# A minibinder against an HK97 gp10 family phage protein

The target is an HK97 gp10 family phage protein.

Target sequence: MYQIEIKGFAEFSRNLERAGGELEKKLNVAINKSISEISRNAKLKTPVRSGNLVKGYRTKYGNLEGVLANIVIYAPYVEYGTKRFSGRFYLKKGIELSMGKIESHFSKALDDVVVRISQL

Starting binder: MKSLGEIEKEIEKLRKRFIEASRIPGIGDANYITNKIEIKALYRLAEKVKKAGMSAEKKEFVEKEIEKELEKAKKIVEKYEKEKEEYKKRFR

Computed backbone of the complex, before any changes:
């Protein structure tokens, strides 16, 4: 299964426990919005000629975790290419198109956290 | 213990290393977005704490937490750099 994940904040959130509930909520929103943004842009870049490739996307959300996966078995070959053809890098392009908004989502979440820590 | 300025420099260096490692086909697979987002988030957090009007005690607390996350990110980038070197040996 070909997938991307946004995680790695769980321990960080726990360690900032005095602001943790607020931080956790803000980070979960940022993660959810980021996965949605990437899914949208990746679908725009996904080759239509590959048949069901665009239909293979699945999302999964957990606490401080977001996953975008494509369950089509040949998805990684289309992304990276083979000796026969050049990679299309549709997921990488989708991520790159999304980076500005992703950065904005996390920046908003972190603004509130910094204010909260400053007030403690 | 590192200052916020030192941490910021390390994060920027790590971000540049990650970007370079991700340019080779086959690198940045399933964990690509996590490393890119996490490194950028740590950079933004360091910037915000540096500019915030908070006490030295609060800055130190946040610095320790950023440093822990930075060490985790370094290990992930090192993994990608090893994959890059293996790719270079096989194809150039």
């Amino acid at each position: 299964m070909y997938q991307i994940e946004i995680k790695g904040f769980a321990e960080f959130s726990r360690n900032l426990e005095r602001a943790g509930g607020e931080l956790e909520k803000k980070l979960n929103v940022a993660i959810n919005k980021s996965i949605s943004e990437i899914s949208r842009n990746a679908k725009l870049k996904t080759p239509v000629r590959s048949g069901n490739l665009v239909k293979g996307y699945r999302t999964k959300y957990g606490n401080l975790e977001g996953v975008l996966a494509n369950i089509v078995i040949y998805a990684p070959y289309v992304e990276y290419g083979t000796k026969r053809f050049s990679g299309r890098f549709y997921l990488k392009k989708g991520i790159e198109l999304s980076m500005g908004k992703i950065e904005s989502h996390f920046s908003k979440a972190l603004d509130d956290v910094v204010v909260r820590i400053s007030q403690l | 213990m590192k200052s916020l300025g030192e941490i910021e420099k390390e994060i920027e260096k790590l971000r540049k290393r990650f970007i370079e490692a991700s340019r080779i086909p086959g690198i940045g697979d399933a964990n690509y977005i996590t490393n890119k987002i996490e490194i950028k988030a740590l950079y933004r957090l360091a910037e915000k704490v540096k500019k915030a009007g908070m006490s030295a005690e609060k800055k130190e607390f946040v610095e320790k937490e950023i440093e822990k996350e930075l060490e985790k990110a370094k290990k992930i980038v090192e993994k990608y750099e090893k994959e890059k070197e293996e790719y270079k040996k096989r194809f150039r």

All structures and binding outcomes here are computer predictions, not measurements.

## Helix 2 and its neighbors

Step 1 puts proline in place of the binder's Asp29 and valine in place of Lys48, both in helix 2. Asp29 rests on the target's Tyr80, while Lys48 pairs with target Asp111, hydrogen-bonds to Ser107 and lies along Leu110 and Val114. Benchmarked against the parent sequence, the variant ranks lower for predicted binding and is dropped. No reliable complex emerges; valine's inability to form either polar bond may contribute.

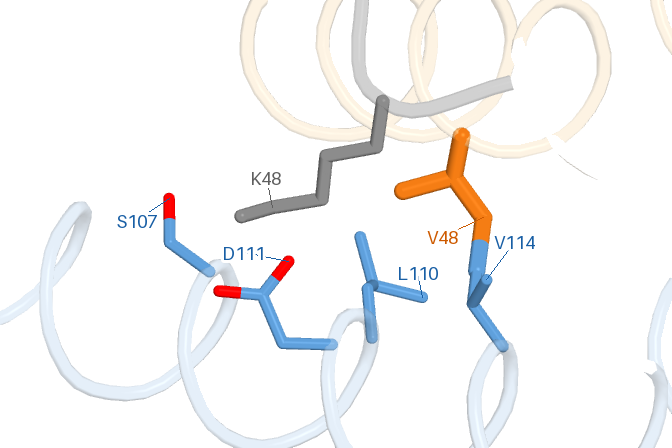
Valine (orange) in place of Lys48 (gray), with target Ser107, Leu110, Asp111 and Val114 (blue). Here and below, any dashes link polar atoms that lie close in one sampled model; the text goes by what most predictions agree on, which may be fewer bonds.

Step 2 tries aspartate in place of Glu38, which grazes the target's Lys7 to Phe9, and glycine in place of Phe61, which contacts target Leu16 from helix 3. The predicted bond is weaker, so the parent sequence stays. The pose is uncertain, but glycine plausibly costs both nonpolar contact and helix stability.

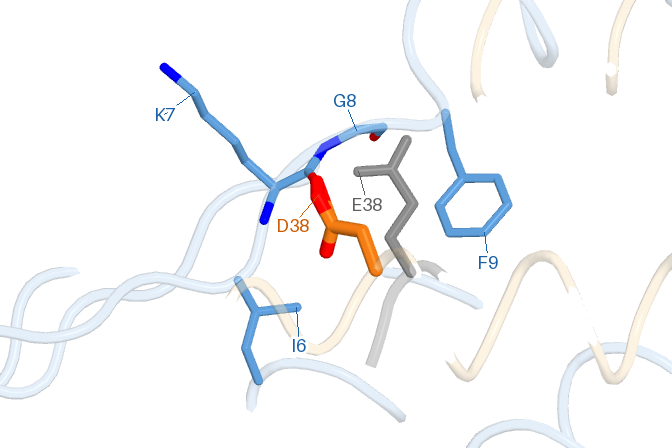
Aspartate in place of Glu38, beside target Ile6 to Phe9.

Step 3 brings isoleucine in place of Tyr32, methionine in place of Ile33, phenylalanine in place of Lys40 and leucine in place of Lys58. On the target, the old residues respectively brush Glu96, contact Ile4 and Ile95, pair with Glu103, and hydrogen-bond to the C-terminal backbone. These swaps yield a looser predicted binder and are discarded. Without a dependable pose, the cause stays open.

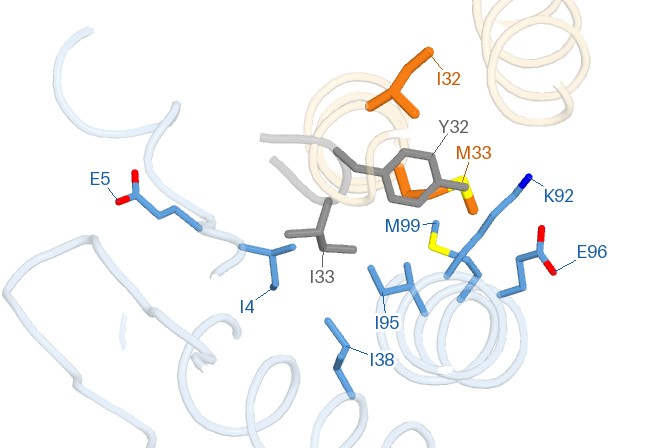
Methionine in place of Ile33 and isoleucine in place of Tyr32, near target Ile4, Ile95 and Glu96.

Step 4 places leucine at Gly26, a loop residue skimming the target's Tyr80, and glycine at Ala30, just touching target Gln3 to Glu5. The forecast is a setback, and neither is kept. The model cannot place the binder firmly; changed backbone flexibility at the entrance to helix 2 may matter.

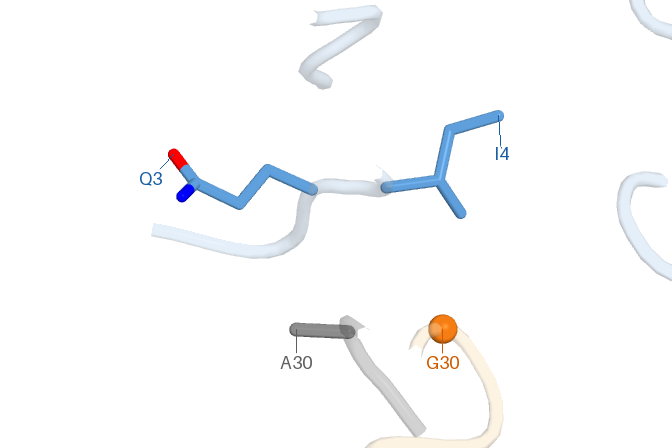
Glycine in place of Ala30, overlaid on the parent pose, with target Gln3 and Ile4.

## Around Phe12 and the ends of the target chain

Step 5 installs histidine in place of Glu38, valine in place of Lys40, methionine in place of Arg44 and phenylalanine in place of Glu65. Glu38 makes little contact, Lys40 and Arg44 form salt bridges with the target's Glu103, and Glu65 touches target Phe12 and hydrogen-bonds to Asn15. The model suggests that these swaps greatly enhance recognition, and the variant becomes the parent sequence.

His38 now meets target Phe12, Val40 rests on Glu103, Met44 covers Phe106, Ser107 and Leu110, and Phe65 spans Phe12, Asn15 and Leu16. Burying nonpolar surface probably outweighs the lost salt bridges, though no single swap can be credited.

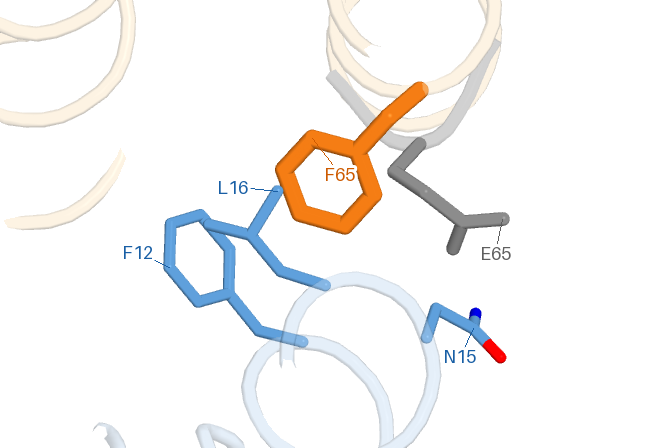
Phenylalanine in place of Glu65, with target Phe12, Asn15 and Leu16.

Step 6 reworks helix 3 with tyrosine in place of Phe61, methionine in place of Phe65, lysine in place of Glu69 and glutamate in place of Lys72. The old residues respectively contact the target's Leu16, span Phe12 to Leu16, touch Phe12 and pair with Glu11. The set seems to disfavor complex formation in the model and is abandoned. Tyr61 hydrogen-bonds to the target's Asn15 backbone and Lys69 takes over the salt bridge. Lost contact with Phe12 and repulsion between Glu72 and Glu11 may offset these gains.

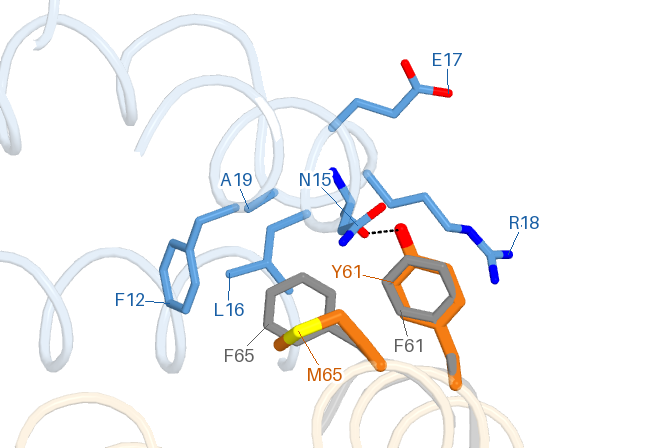
Methionine in place of Phe65 and tyrosine in place of Phe61, near target Phe12, Asn15 and Leu16.

Step 7 uses alanine in place of Val49 and leucine in place of Lys58, Val62 and Lys68. Val49 and Lys68 only brush the target's Val114 and Asn15, respectively. Val62 and Lys58 touch target Ile117, and Lys58 also hydrogen-bonds to the Leu120 backbone. Against the parent sequence, which stands, the variant ranks far lower for predicted binding. No trustworthy pose results, but leucine's side chain cannot supply that hydrogen bond, a possible cause.

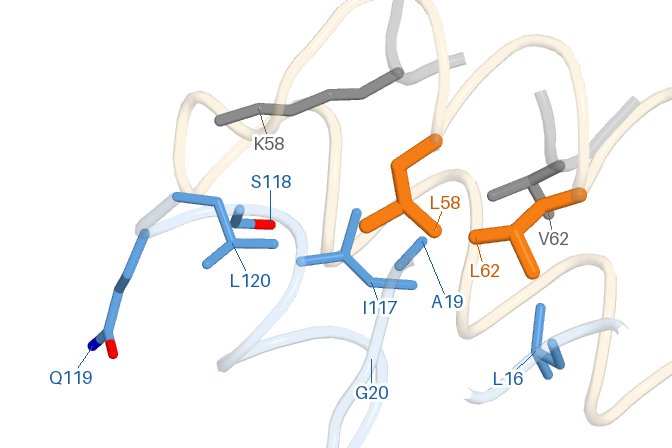
Leucine in place of Lys58 and Val62, overlaid on the parent pose, near target Leu16, Ile117 and Leu120.

Step 8 has glycine in place of Ala30 and glutamine in place of Thr34. Ala30 makes a backbone hydrogen bond with the target's Glu5, and Thr34 bonds to the backbone of both Glu5 and Lys7. The modelled bond with the target is much weaker, and both swaps are dropped. Gln34 holds on to Lys7, but Gly30 loses steady contact and neither bonds to Glu5. Small but helix-supporting or hydrogen-bonding residues probably fit this strand edge better.

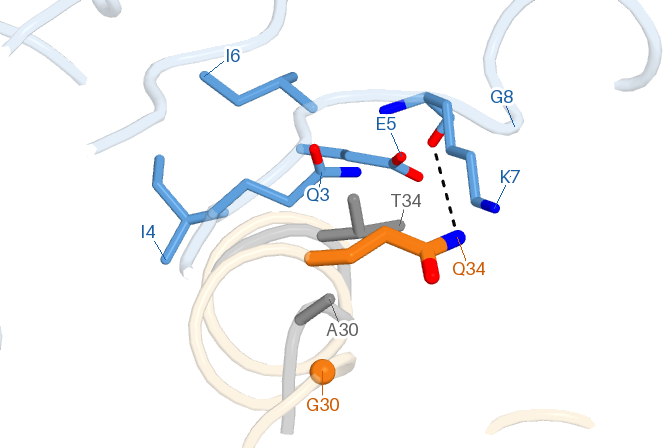
Glutamine in place of Thr34 and glycine in place of Ala30, along target Gln3 to Gly8.

## The nonpolar surface near Phe106

Step 9 introduces valine in place of Ala41, which scarcely reaches the target's Leu110, and glutamate in place of Lys79, which has no lasting target contact. The pair yields a tighter predicted binder, the new parent sequence. Val41 nestles against target Phe12, Phe106 and Leu110, while Glu79 stays clear of the interface. Filling a nonpolar gap is the likelier explanation, although an effect of the charge reversal cannot be excluded.

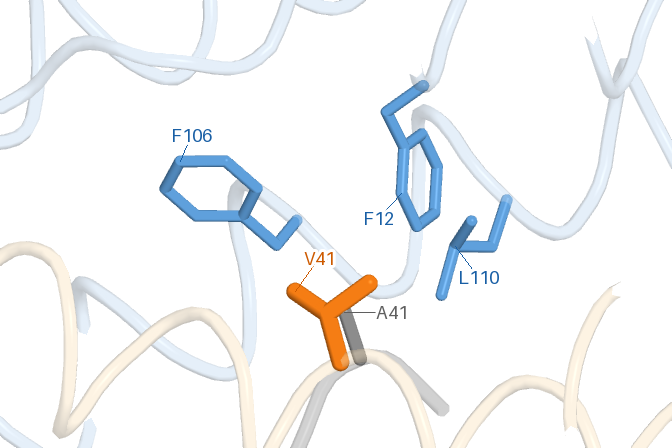
Valine in place of Ala41, with target Phe12, Phe106 and Leu110.

Step 10 sets tyrosine in place of Ile33, which contacts the target's Ile4, Ile6 and Ile38, and asparagine in place of Met44, which covers target Phe106, Ser107 and Leu110. The prediction is a large setback, so neither is retained. The binder shifts, Tyr33 lies against target Lys92 and Ile95 instead, and Asn44 misses Phe106. Both nonpolar sites probably resist polar groups.

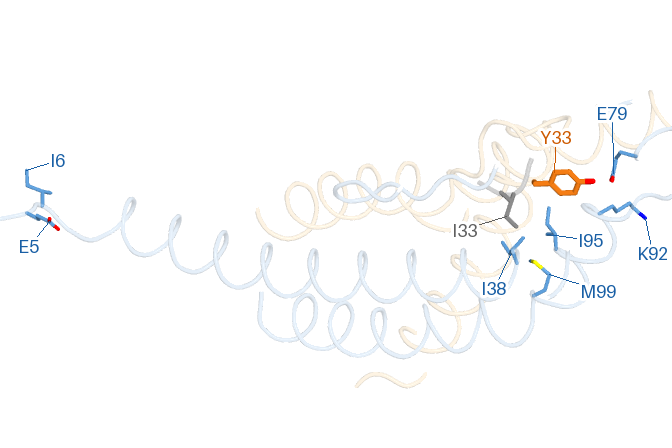
Tyrosine in place of Ile33, near target Ile6, Ile38, Lys92 and Ile95.

Step 11 tests arginine in place of Lys48, the partner of the target's Ser107 and Asp111, and aspartate in place of Phe65, which spans target Phe12, Asn15 and Leu16. The model suggests that this severely hinders recognition, and the parent sequence stays. Arg48 preserves lysine's contacts, whereas Asp65 loses Phe12. Suspicion falls on aspartate, a short, charged residue poorly suited to helices.

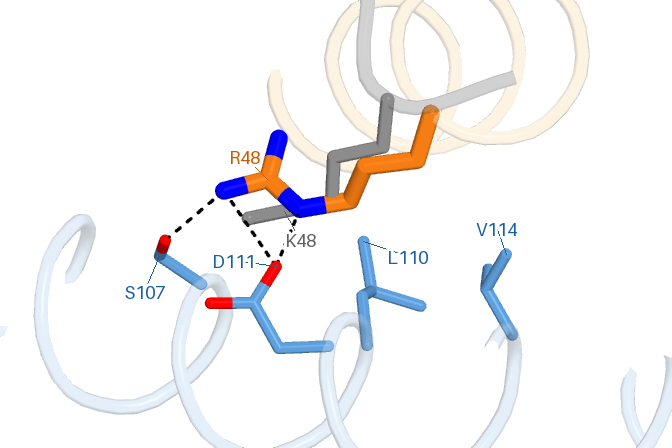
Arginine in place of Lys48, with target Ser107, Leu110, Asp111 and Val114.

## Along the target's last helix

Step 12 combines serine in place of Gly26, glutamate in place of Leu45, and leucine in place of Lys48 and Phe61. On the target, Gly26 skims Tyr80, Leu45 touches Leu110, Lys48 pairs with Asp111, and Phe61 contacts Leu16 and Arg18. Relative to the parent sequence, the set seems to strongly disfavor the modelled complex and is discarded. The binding mode is unresolved, but a charge beside Leu110 and a missing salt bridge are plausible costs.

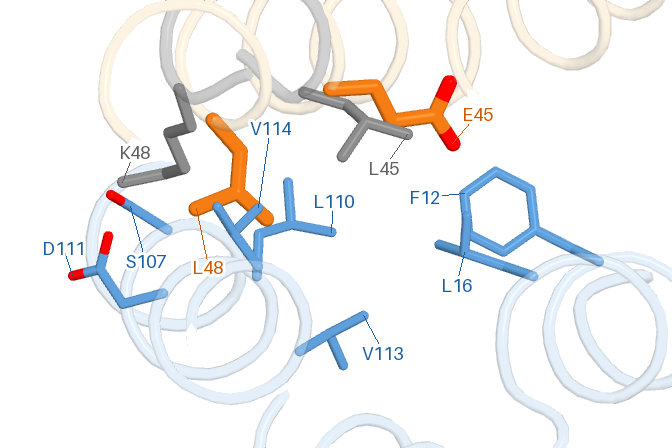
Leucine in place of Lys48 and glutamate in place of Leu45, overlaid on the parent pose, near target Leu110 and Asp111.

Step 13 puts phenylalanine in place of Thr34, asparagine in place of Lys48, valine in place of Lys58 and glutamine in place of Phe65. The first three hydrogen-bond to the target's first strand, Ser107 and C terminus, respectively, while Phe65 covers target Phe12. The variant ranks far below the parent sequence for predicted binding and is dropped. No credible pose appears, perhaps because several polar anchors are disturbed at once.

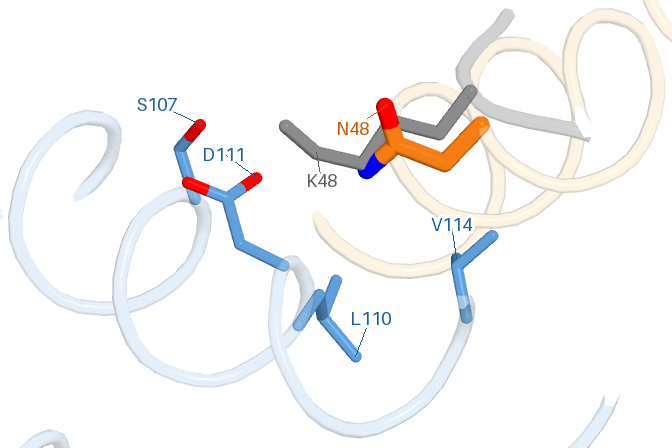
Asparagine in place of Lys48, with target Ser107, Leu110, Asp111 and Val114.

Step 14 takes aspartate in place of Ser22 in helix 1, leucine in place of Lys58 and Phe61, and isoleucine in place of Glu69. On the target, Ser22 grazes Lys92, Lys58 bonds to the Ser118 and Leu120 backbone, Phe61 contacts Leu16 and Arg18, and Glu69 touches Phe12. The computed bond is much weaker, leaving the parent sequence unchanged. Asp22 gains a salt bridge with Lys92 and Ile69 keeps Phe12. However, Leu58 loses the hydrogen bonds and Leu61 leaves Leu16 for Ile117, which probably costs more.

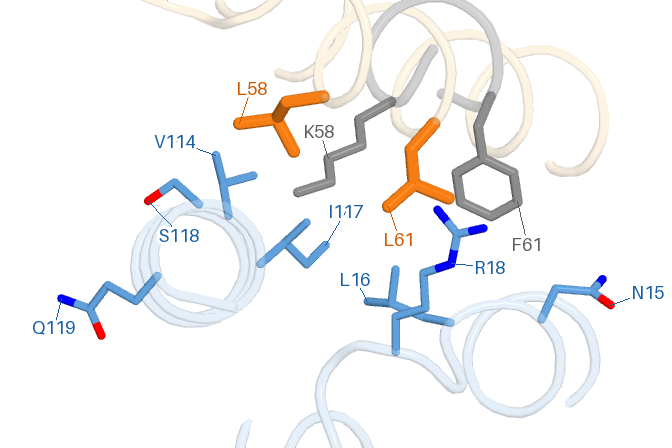
Leucine in place of Lys58 and Phe61, near target Leu16, Ile117 and Ser118.

## The isoleucine cluster and Asn15

Step 15 brings phenylalanine in place of Ile33, which contacts the target's Ile4, Ile6 and Ile38, and glutamate in place of Phe65, which lies across target Phe12, Asn15 and Leu16. The swaps yield a tighter predicted binder and are carried forward. Phe33 keeps all three isoleucines and adds Ile95, while Glu65 hydrogen-bonds to Asn15. The binder's Gly26, Ile27 and Asp29 engage target Tyr80, although some contacts with Glu5 lapse. A ring without tyrosine's hydroxyl seems to suit the cluster, and Phe65 evidently is not essential.

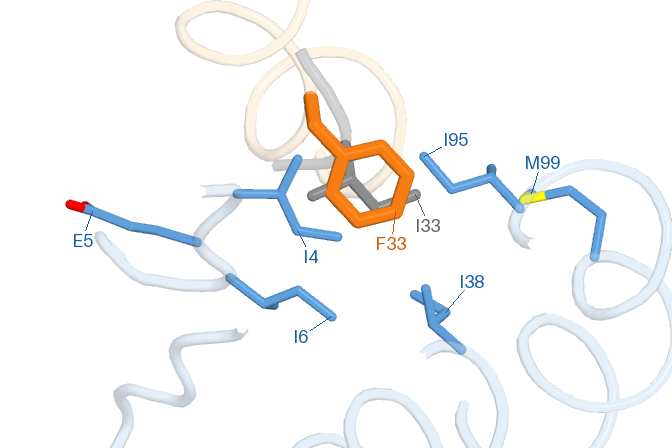
Phenylalanine in place of Ile33, with target Ile4, Ile6, Ile38 and Ile95.

Step 16 tries phenylalanine in place of Ile27, isoleucine in place of Leu42, tyrosine in place of Glu65 and threonine in place of Glu69. Ile27 rests on the target's Pro76, Tyr77 and Tyr80, Leu42 and Glu69 touch target Phe12, and Glu65 bonds to Asn15. The forecast is a large setback, and none is kept. Tyr65 trades Asn15 and Leu16 for Phe12, and the other three lose steady contact. The loop's release from Tyr80 probably adds to the loss.

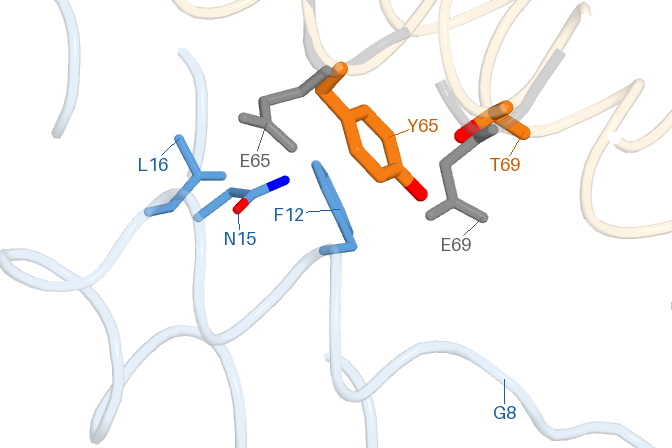
Tyrosine in place of Glu65 and threonine in place of Glu69, near target Phe12, Asn15 and Leu16.

## What the target asks of a binder

The best design comes from step 15. It carries Phe33, His38, Val40, Val41, Met44 and Glu79, and is predicted to bind far better than the start.

Final sequence: MKSLGEIEKEIEKLRKRFIEASRIPGIGDANYFTNKIHIVVLYMLAEKVKKAGMSAEKKEFVEKEIEKELEKAKKIVEEYEKEKEEYKKRFR

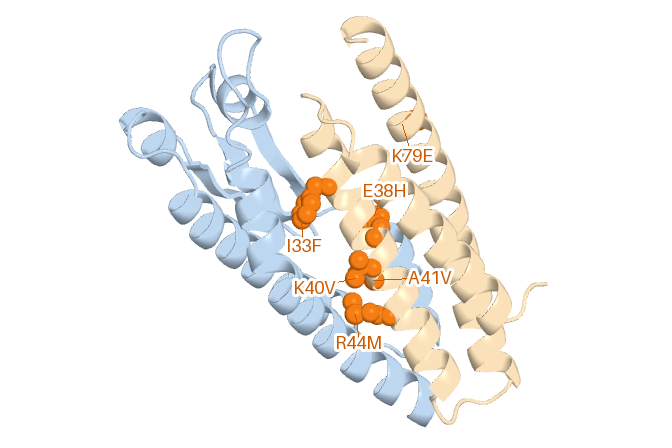
The final complex, with the target pale blue, the binder pale orange and side chains that differ from the start as orange spheres.

The predictions favor a nonpolar face on helix 2. The binder's Phe33 fills the target's isoleucine cluster, Ile37 meets Ile6, Met99 and Phe106, and Val41, Leu42, Met44 and Leu45 together cover Phe9, Phe12, Phe106 and Leu110. Farther out, the binder's Ile27 rests on target Tyr80 and its Phe61 on Leu16.

Around this core, they favor polar anchors: the binder's Thr34 and His38 at the target's Lys7 backbone, Lys48 at Asp111, Lys58 at the C-terminal backbone and Lys72 at Glu11. Position 65 appears to accept glutamate or phenylalanine.

They disfavor designs with glycine at 30 or 61, tyrosine at 33, polar residues at 44 or 45, aspartate at 65, or uncharged replacements for Lys48 and Lys58. Because every step combines swaps, each preference for a single position remains an inference.